The starting design was a 90-residue minibinder that laid two helices, joined by a loop, against a helical target: the ABC-type transporter subunit MlaD from Bradyrhizobium, or possibly one domain of it.

Target sequence: MDRAMLERHLGIAERHAAQGREHLDQQEQLIAELDRNGHDTAEAIRVLTTLRQTQTLHEQDVERLLNELEN

Starting binder: GPRVRALALLARKLRALKNQAIKNYARFKAQVRNDGKLKKGESRKLVLFLKQAVDALKQAEAYTLVILQELKEEAEAEAERRGGGGRRNQ

Structure prediction before any mutation:
């Protein structure tokens, strides 16, 4: 595997992880707003769960690529 | 190889999460539409945030598939170069 290609893939994975964190923050804010206004939060919480699972995948991808580059 | 397998697994997991997110988005949109306590501007804002998250997940799946294809093409190119002329591999 070309090191330049690994570094490019790492940049993409880091971008996905950063975007995912931004979306998690926005979704948590959304849920808090719904709750303050007395709205049902069940579906918004289901979305948050999916976004958290996605974030775990992105962070695992970053970790895997960092390990590959160090060895 | 191991990286191709890891990316293929990642792509499958992203597809599953994308499909789940699309389903959750549809349910949430219906909830917002049917909630008589929400103002029109508030419901639009809420739906838009969710759409952006779903779109990002679609993009992540798409980029993962592009990377997977690039790895396959690089492996093919490397095999061609190591084959020393391609006569045995054609």
């Amino acid at each position: 595997m070309d090191r330049a290609m690994l570094e490019r893939h790492l940049g993409i994975a880091e971008r996905h992880a950063a975007q995912g964190r931004e979306h998690l923050d926005q979704q948590e804010q959304l849920i808090a707003e719904l709750d303050r206004n007395g709205h049902d939060t069940a579906e918004a919480i289901r979305v948050l769960t999916t976004l958290r699972q996605t974030q775990t995948l992105h962070e695992q991808d970053v970790e895997r690529l960092l390990n590959e580059l160090e060895n | 190889g191991p990286r191709v397998r890891a990316l293929a697994l990642l792509a499958r997991k992203l597809r599953a999460l994308k499909n789940q997110a699309i389903k959750n988005y549809a349910r949430f949109k219906a909830q917002v539409r049917n909630d008589g306590k929400l103002k029109k501007g508030e419901s639009r804002k809420l739906v838009l945030f969710l759409k952006q998250a779903v779109d990002a997940l679609k993009q992540a799946e798409a980029y993962t598939l592009v990377i997977l294809q690039e790895l396959k093409e690089e492996a093919e190119a490397e095999a061609e170069r190591r084959g020393g002329g391609g006569r045995r591999n054609q």

Binder helix 1 ran along the target from Glu68 to Asp40, the loop met target His39, and helix 2 followed the target from Glu33 back to Met1. Every structure and binding outcome here came from computation, with no experimental measurement behind it. Each step mutated the parent, meaning the best binder so far.

Step 1 combined Q31Y, L46A and Y63T. Binder Gln31 had hydrogen-bonded to the backbone of target Asp40, while Leu46 and Tyr63 lay against target Leu30 and His16, respectively. Predicted binding was far weaker. The variant could not be placed reliably, so the cause remained uncertain, though shortening Leu46 may have cost hydrophobic contact.

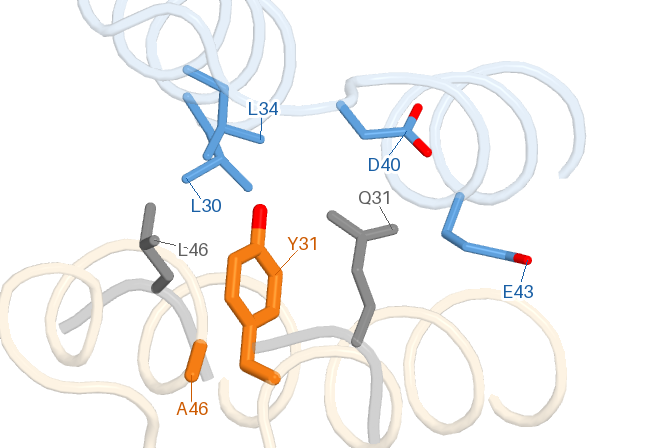
Q31Y and L46A are overlaid on the parent's pose near target Leu30, Leu34, Asp40 and Glu43, with old side chains gray, new ones orange and target residues blue. These views use one predicted model apiece and draw its polar contacts as dashes; the text goes by what most predictions agree on, which may be fewer bonds.

Step 2 made L10Q, L17T and R27N in helix 1. Both leucines had touched target Leu57, and the arginine had rested on target Glu43. The result was much weaker predicted binding, with no dependable pose. Polar replacements probably covered Leu57 poorly, although the three effects could not be separated.

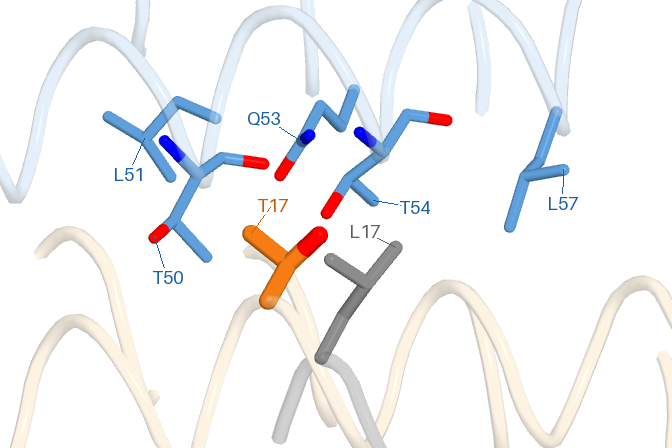
L17T is overlaid on the parent's pose beside target Gln53, Thr54 and Leu57.

Step 3 introduced K39S, Y63D and L71N. The loop lysine had no lasting partner, the tyrosine met target His16, and the leucine met target Met1, Met5 and His9. Predicted binding became stronger, and this variant became the parent. Binder Asp63 touched target Ile12, hydrogen-bonded to His16 and formed a salt bridge with Arg15, while binder Ser39 and Asn71 made little or no contact. The new polar pairing may have helped, but no mutation was tested alone.

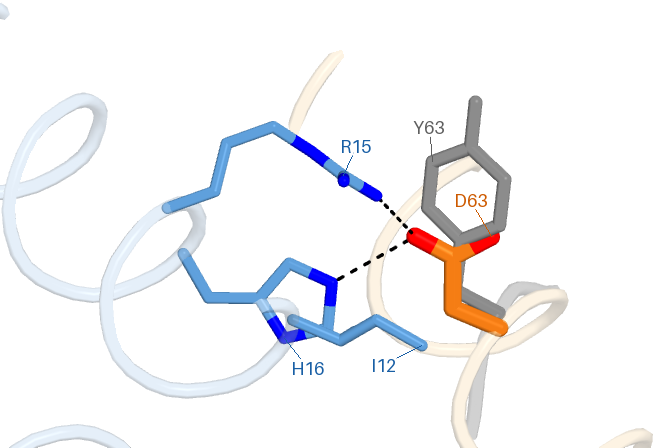
Y63D is shown with target Ile12, Arg15 and His16.

Step 4 tried R3V, L38H and A60Y. The arginine had paired with target Glu68, the leucine had touched target His39, and the alanine target His16. Predicted binding was about the same, so the parent stayed. Binder Tyr60 reached target Gln19, Thr54 and His58, and binder His38 hydrogen-bonded to target His39. These gains perhaps offset the lost salt bridge.

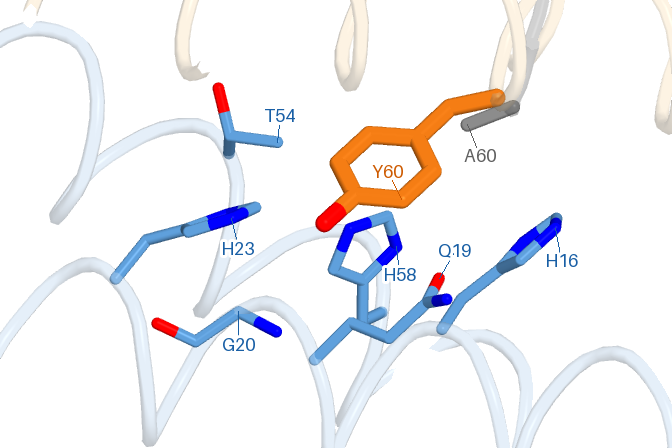
A60Y appears among target His16, Gln19, Thr54 and His58.

Step 5 brought L10A, L14P and A56I. Both leucines had contacted target Leu57, and the alanine had grazed target His23. This variant was predicted to bind far more weakly. Binder Ile56 rested on His23 and Pro14 still met Leu57, but binder positions 10 and 17 lost that target leucine. Alanine has little reach and proline disrupts helical hydrogen bonding, so either could have loosened helix 1.

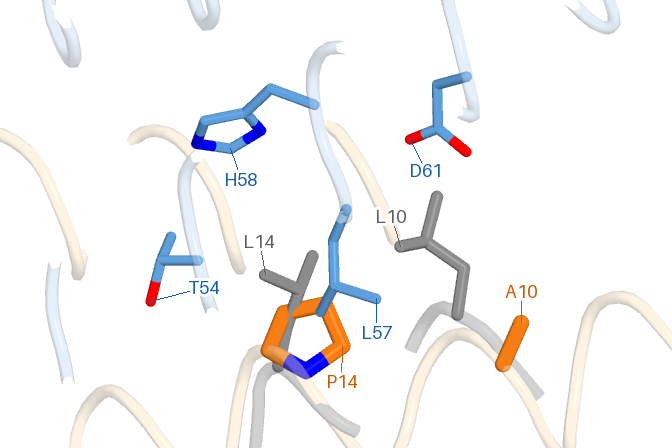
L14P and L10A are drawn with target Thr54, Leu57, His58 and Asp61.

Step 6 paired L7T with F49Y. The leucine had touched target His9, and the phenylalanine had spanned target His23, Gln26, Gln27 and Leu30. Stronger predicted binding made this the new parent. Binder Thr7 only brushed target Arg64, and Tyr49 kept target Gln26 and Leu30. Elsewhere, binder Arg3 settled against target Leu6 and Glu68, and binder Glu42 hydrogen-bonded to target Asn37, suggesting an indirect gain in fit.

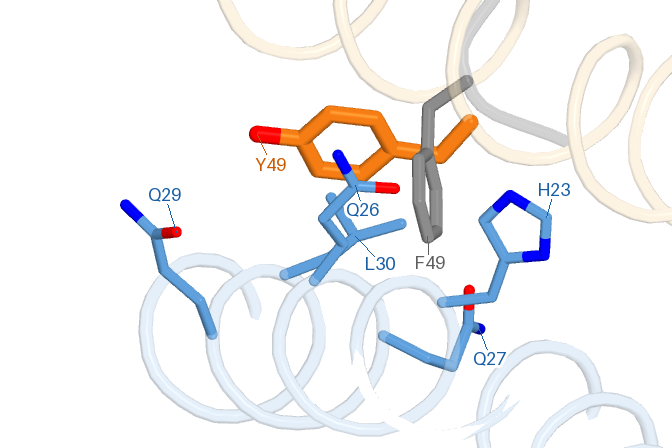
F49Y is shown beside target His23, Gln26, Gln27 and Leu30.

Step 7 made F28V, Y49F and L50A. On the target, the phenylalanine had covered Glu43 and Ala44, the tyrosine Gln26 and Leu30, and the leucine Val47. Predicted binding was stronger again, and all three were carried forward. Binder Val28 and Ala50 touched less, while the restored Phe49 kept the tyrosine's partners. Smaller side chains may have let helix 1 settle, since binder Leu14 gained target Leu57, and binder Asn24 and Arg27 gained target Arg46.

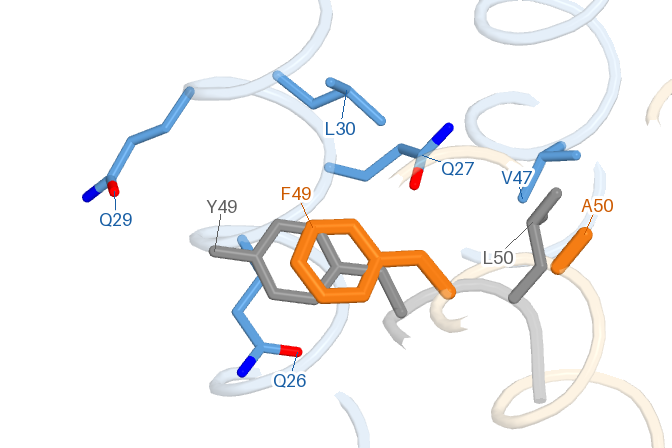
Y49F and L50A appear with target Gln26, Leu30 and Val47.

Step 8 combined E42R, L46R and E70F. Binder Glu42 had hydrogen-bonded to target Asn37 and His39, Leu46 had nestled among target Leu30, Leu34 and Ala44, and Glu70 had paired with target Arg8. Far weaker predicted binding followed. The binder took a different pose in which neither arginine held a contact, while Phe70 lay on target His9 and Ile12. Placing a charge in a hydrophobic patch and removing both acidic partners were plausible causes.

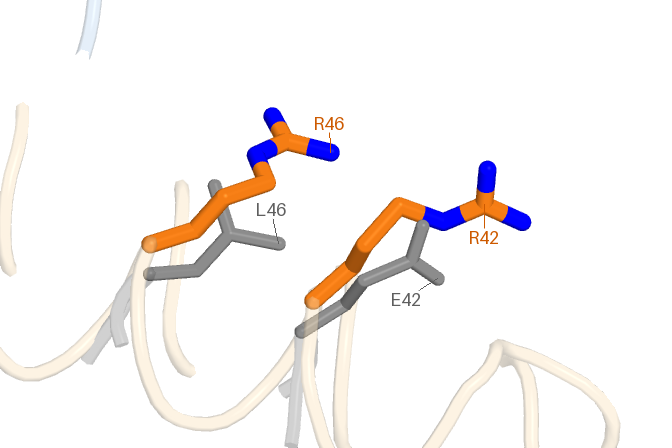
E42R and L46R are shown with the parent overlaid on the new pose and no target residue near enough to draw.

Step 9 introduced D35K, K37H and D63I. Binder Asp35 had sat near the like-charged target Asp40, Lys37 had a backbone hydrogen bond to target His39, and Asp63 had hydrogen-bonded to target His16. Predicted binding hardly moved, and the parent was kept. Binder Lys35 formed a salt bridge with Asp40, and the backbone bond survived. Binder Ile63 lay on target Ile12 and His16 without hydrogen bonding, so that bond was either dispensable or compensated.

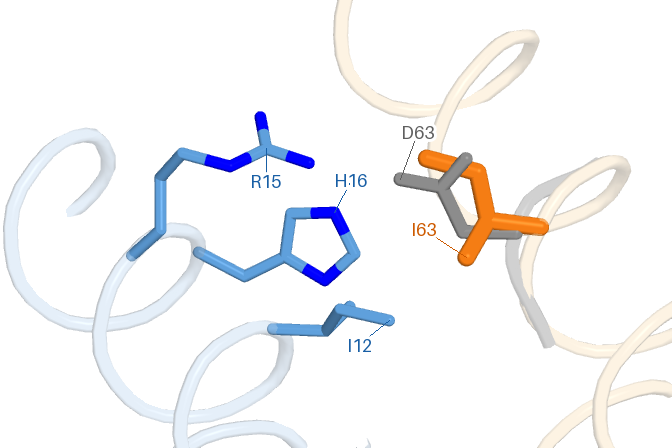
D63I is drawn beside target Ile12, Arg15 and His16.

Step 10 tried N24E, Q31Y and I67T. On the target, the asparagine had hydrogen-bonded to Thr50 and the Arg46 backbone, the glutamine to the Asp40 backbone, and the isoleucine had touched His9 and Ile12. Binding was predicted to be similar. Both backbone bonds and the Ile12 contact disappeared, but binder Glu24 kept Thr50, and binder Gln20 bonded to target Thr50 and Gln53, possibly compensating. Q31Y alone thus seemed an unlikely explanation for step 1.

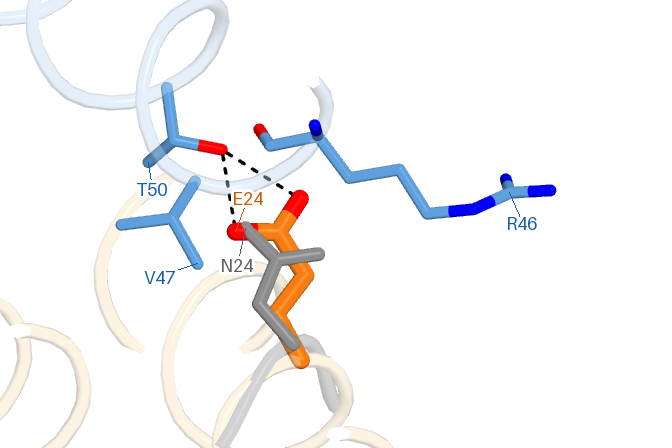
N24E appears with target Arg46, Val47 and Thr50.

Step 11 made T7Q, K45V and D63M. The threonine had skimmed target Arg64, the lysine had paired with target Glu33, and the aspartate had met target Ile12 and His16. No clear change in predicted binding resulted. Binder Gln7 hydrogen-bonded to Arg64, Val45 lost the salt bridge, and Met63 kept both neighbors, suggesting that nonpolar contact could serve at position 63.

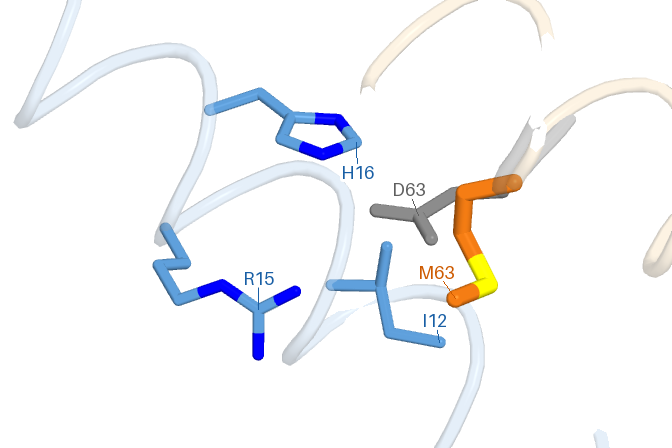
D63M is shown against target Ile12, Arg15 and His16.

Step 12 brought L10H, I67L and E74H. On the target, the leucine had contacted Leu57 and Asp61, the isoleucine His9 and Ile12, and the glutamate Met5, near Asp2. Predicted binding stayed level. Those contacts persisted, and binder His10 added a hydrogen bond to Asp61. Its ring apparently supplied enough surface to cover Leu57.

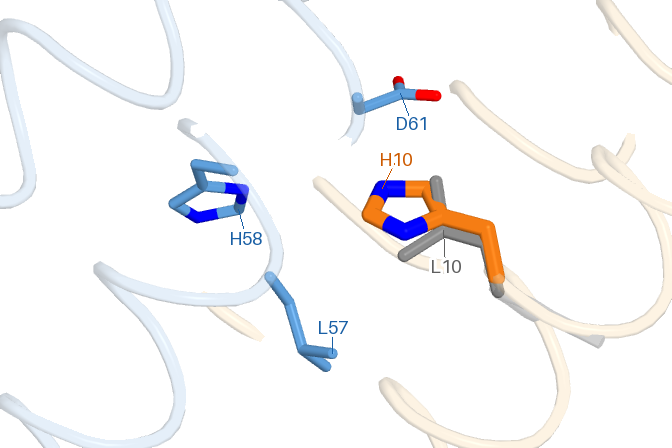
L10H is drawn with target Leu57, His58 and Asp61.

Step 13 paired F49Y, facing target Gln26 and Leu30, with I67L, facing target His9 and Ile12. The variant roughly matched the parent in predicted binding. Both replacements kept those partners, suggesting that the tyrosine hydroxyl added little here.

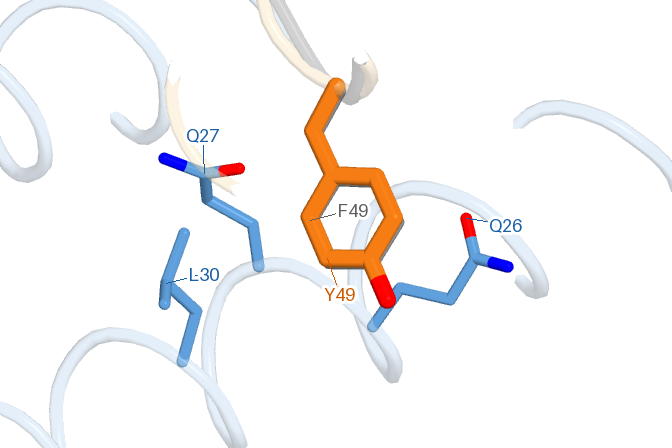
F49Y appears beside target Gln26, Gln27 and Leu30.

Step 14 combined R3D, N24T and K45N. The arginine and lysine had formed salt bridges with target Glu68 and Glu33, and the asparagine had hydrogen-bonded to target Arg46 and Thr50. Predicted binding was essentially unchanged. Those bonds were lost, but binder Asp3 paired with target Arg64, and binder Gln20 bonded to target Thr50 and Gln53. With opposite target charges nearby, position 3 seemed able to use either sign.

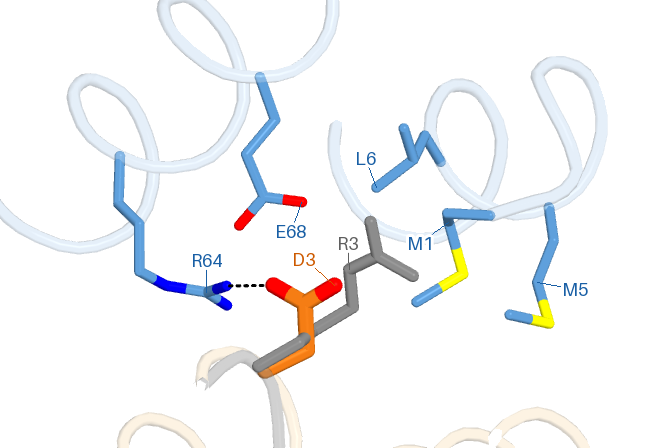
R3D is shown among target Met1, Leu6, Arg64 and Glu68.

Step 15 introduced L46M, I67V and N71A. On the target, the leucine had met Leu30, Leu34 and Ala44, the isoleucine His9 and Ile12, and the asparagine had grazed Met5 and His9. Little changed in predicted binding. Binder Val67 lost Ile12 and Ala71 stayed peripheral. Binder Met46 still covered both target leucines, probably because methionine is also long and hydrophobic.

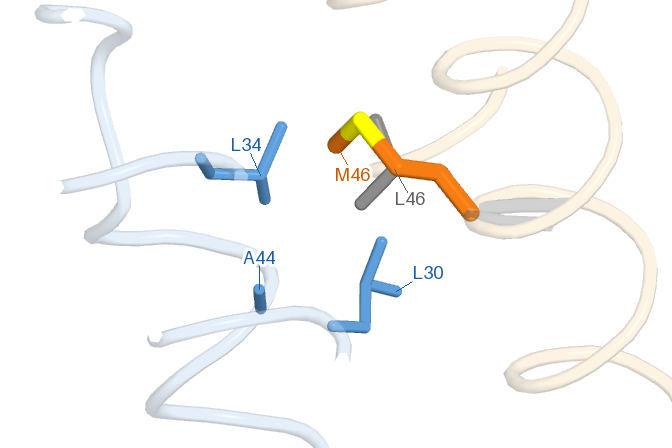
L46M is drawn with target Leu30, Leu34 and Ala44.

Step 16 tried Q31A, I67F and G86R. The glutamine had engaged target Asp40 and Glu43, the isoleucine target His9 and Ile12, and the glycine nothing consistently. Predicted binding remained comparable. Binder Ala31 lost the hydrogen bond, Phe67 kept both partners, and Arg86 found none. The surface opposite position 67 appeared to accept varied sizes.

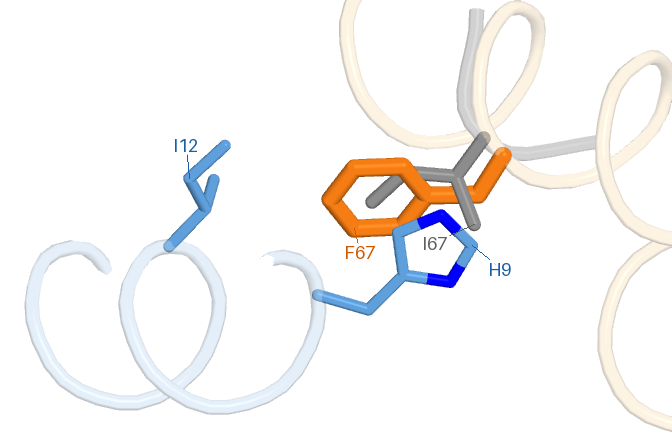
I67F appears against target His9 and Ile12.

The best design was therefore the parent from step 7, with far stronger predicted binding than the start and a confidently modelled interface. It carried L7T, F28V, K39S, L50A, Y63D and L71N.

Final binder: GPRVRATALLARKLRALKNQAIKNYARVKAQVRNDGKLSKGESRKLVLFAKQAVDALKQAEADTLVILQENKEEAEAEAERRGGGGRRNQ

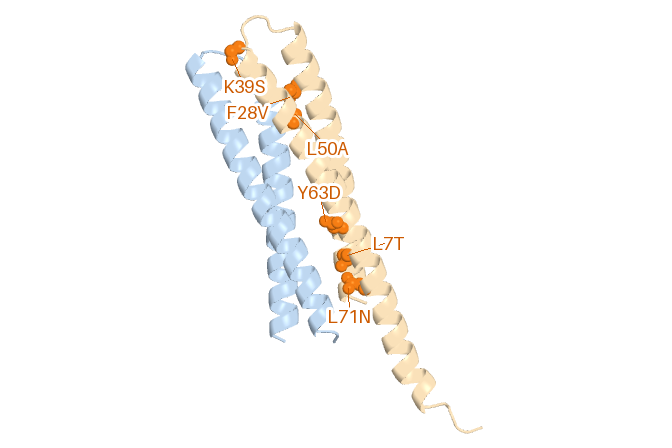
The final complex shows the target in pale blue and the binder in pale orange, with side chains that differ from the start as orange spheres.

Overall, the predictions favored covering two hydrophobic patches. Binder leucines 10, 14 and 17 gathered around target Leu57, with histidine tolerated at 10. Leucine or methionine at binder position 46 covered target Leu30 and Leu34, beside an aromatic residue at 49. The favored binder also kept Glu42 for target Asn37 and His39 and Glu70 for target Arg8, with smaller side chains at 28 and 50. Aspartate, isoleucine or methionine served at binder position 63, while 3, 24, 31, 45 and 67 were permissive.

Because mutations came in groups, the cautions remained inferences. The predictions argued against proline in helix 1, against trimming the leucines at either patch or replacing them with glutamine or threonine, and against arginine at binder positions 42 and 46.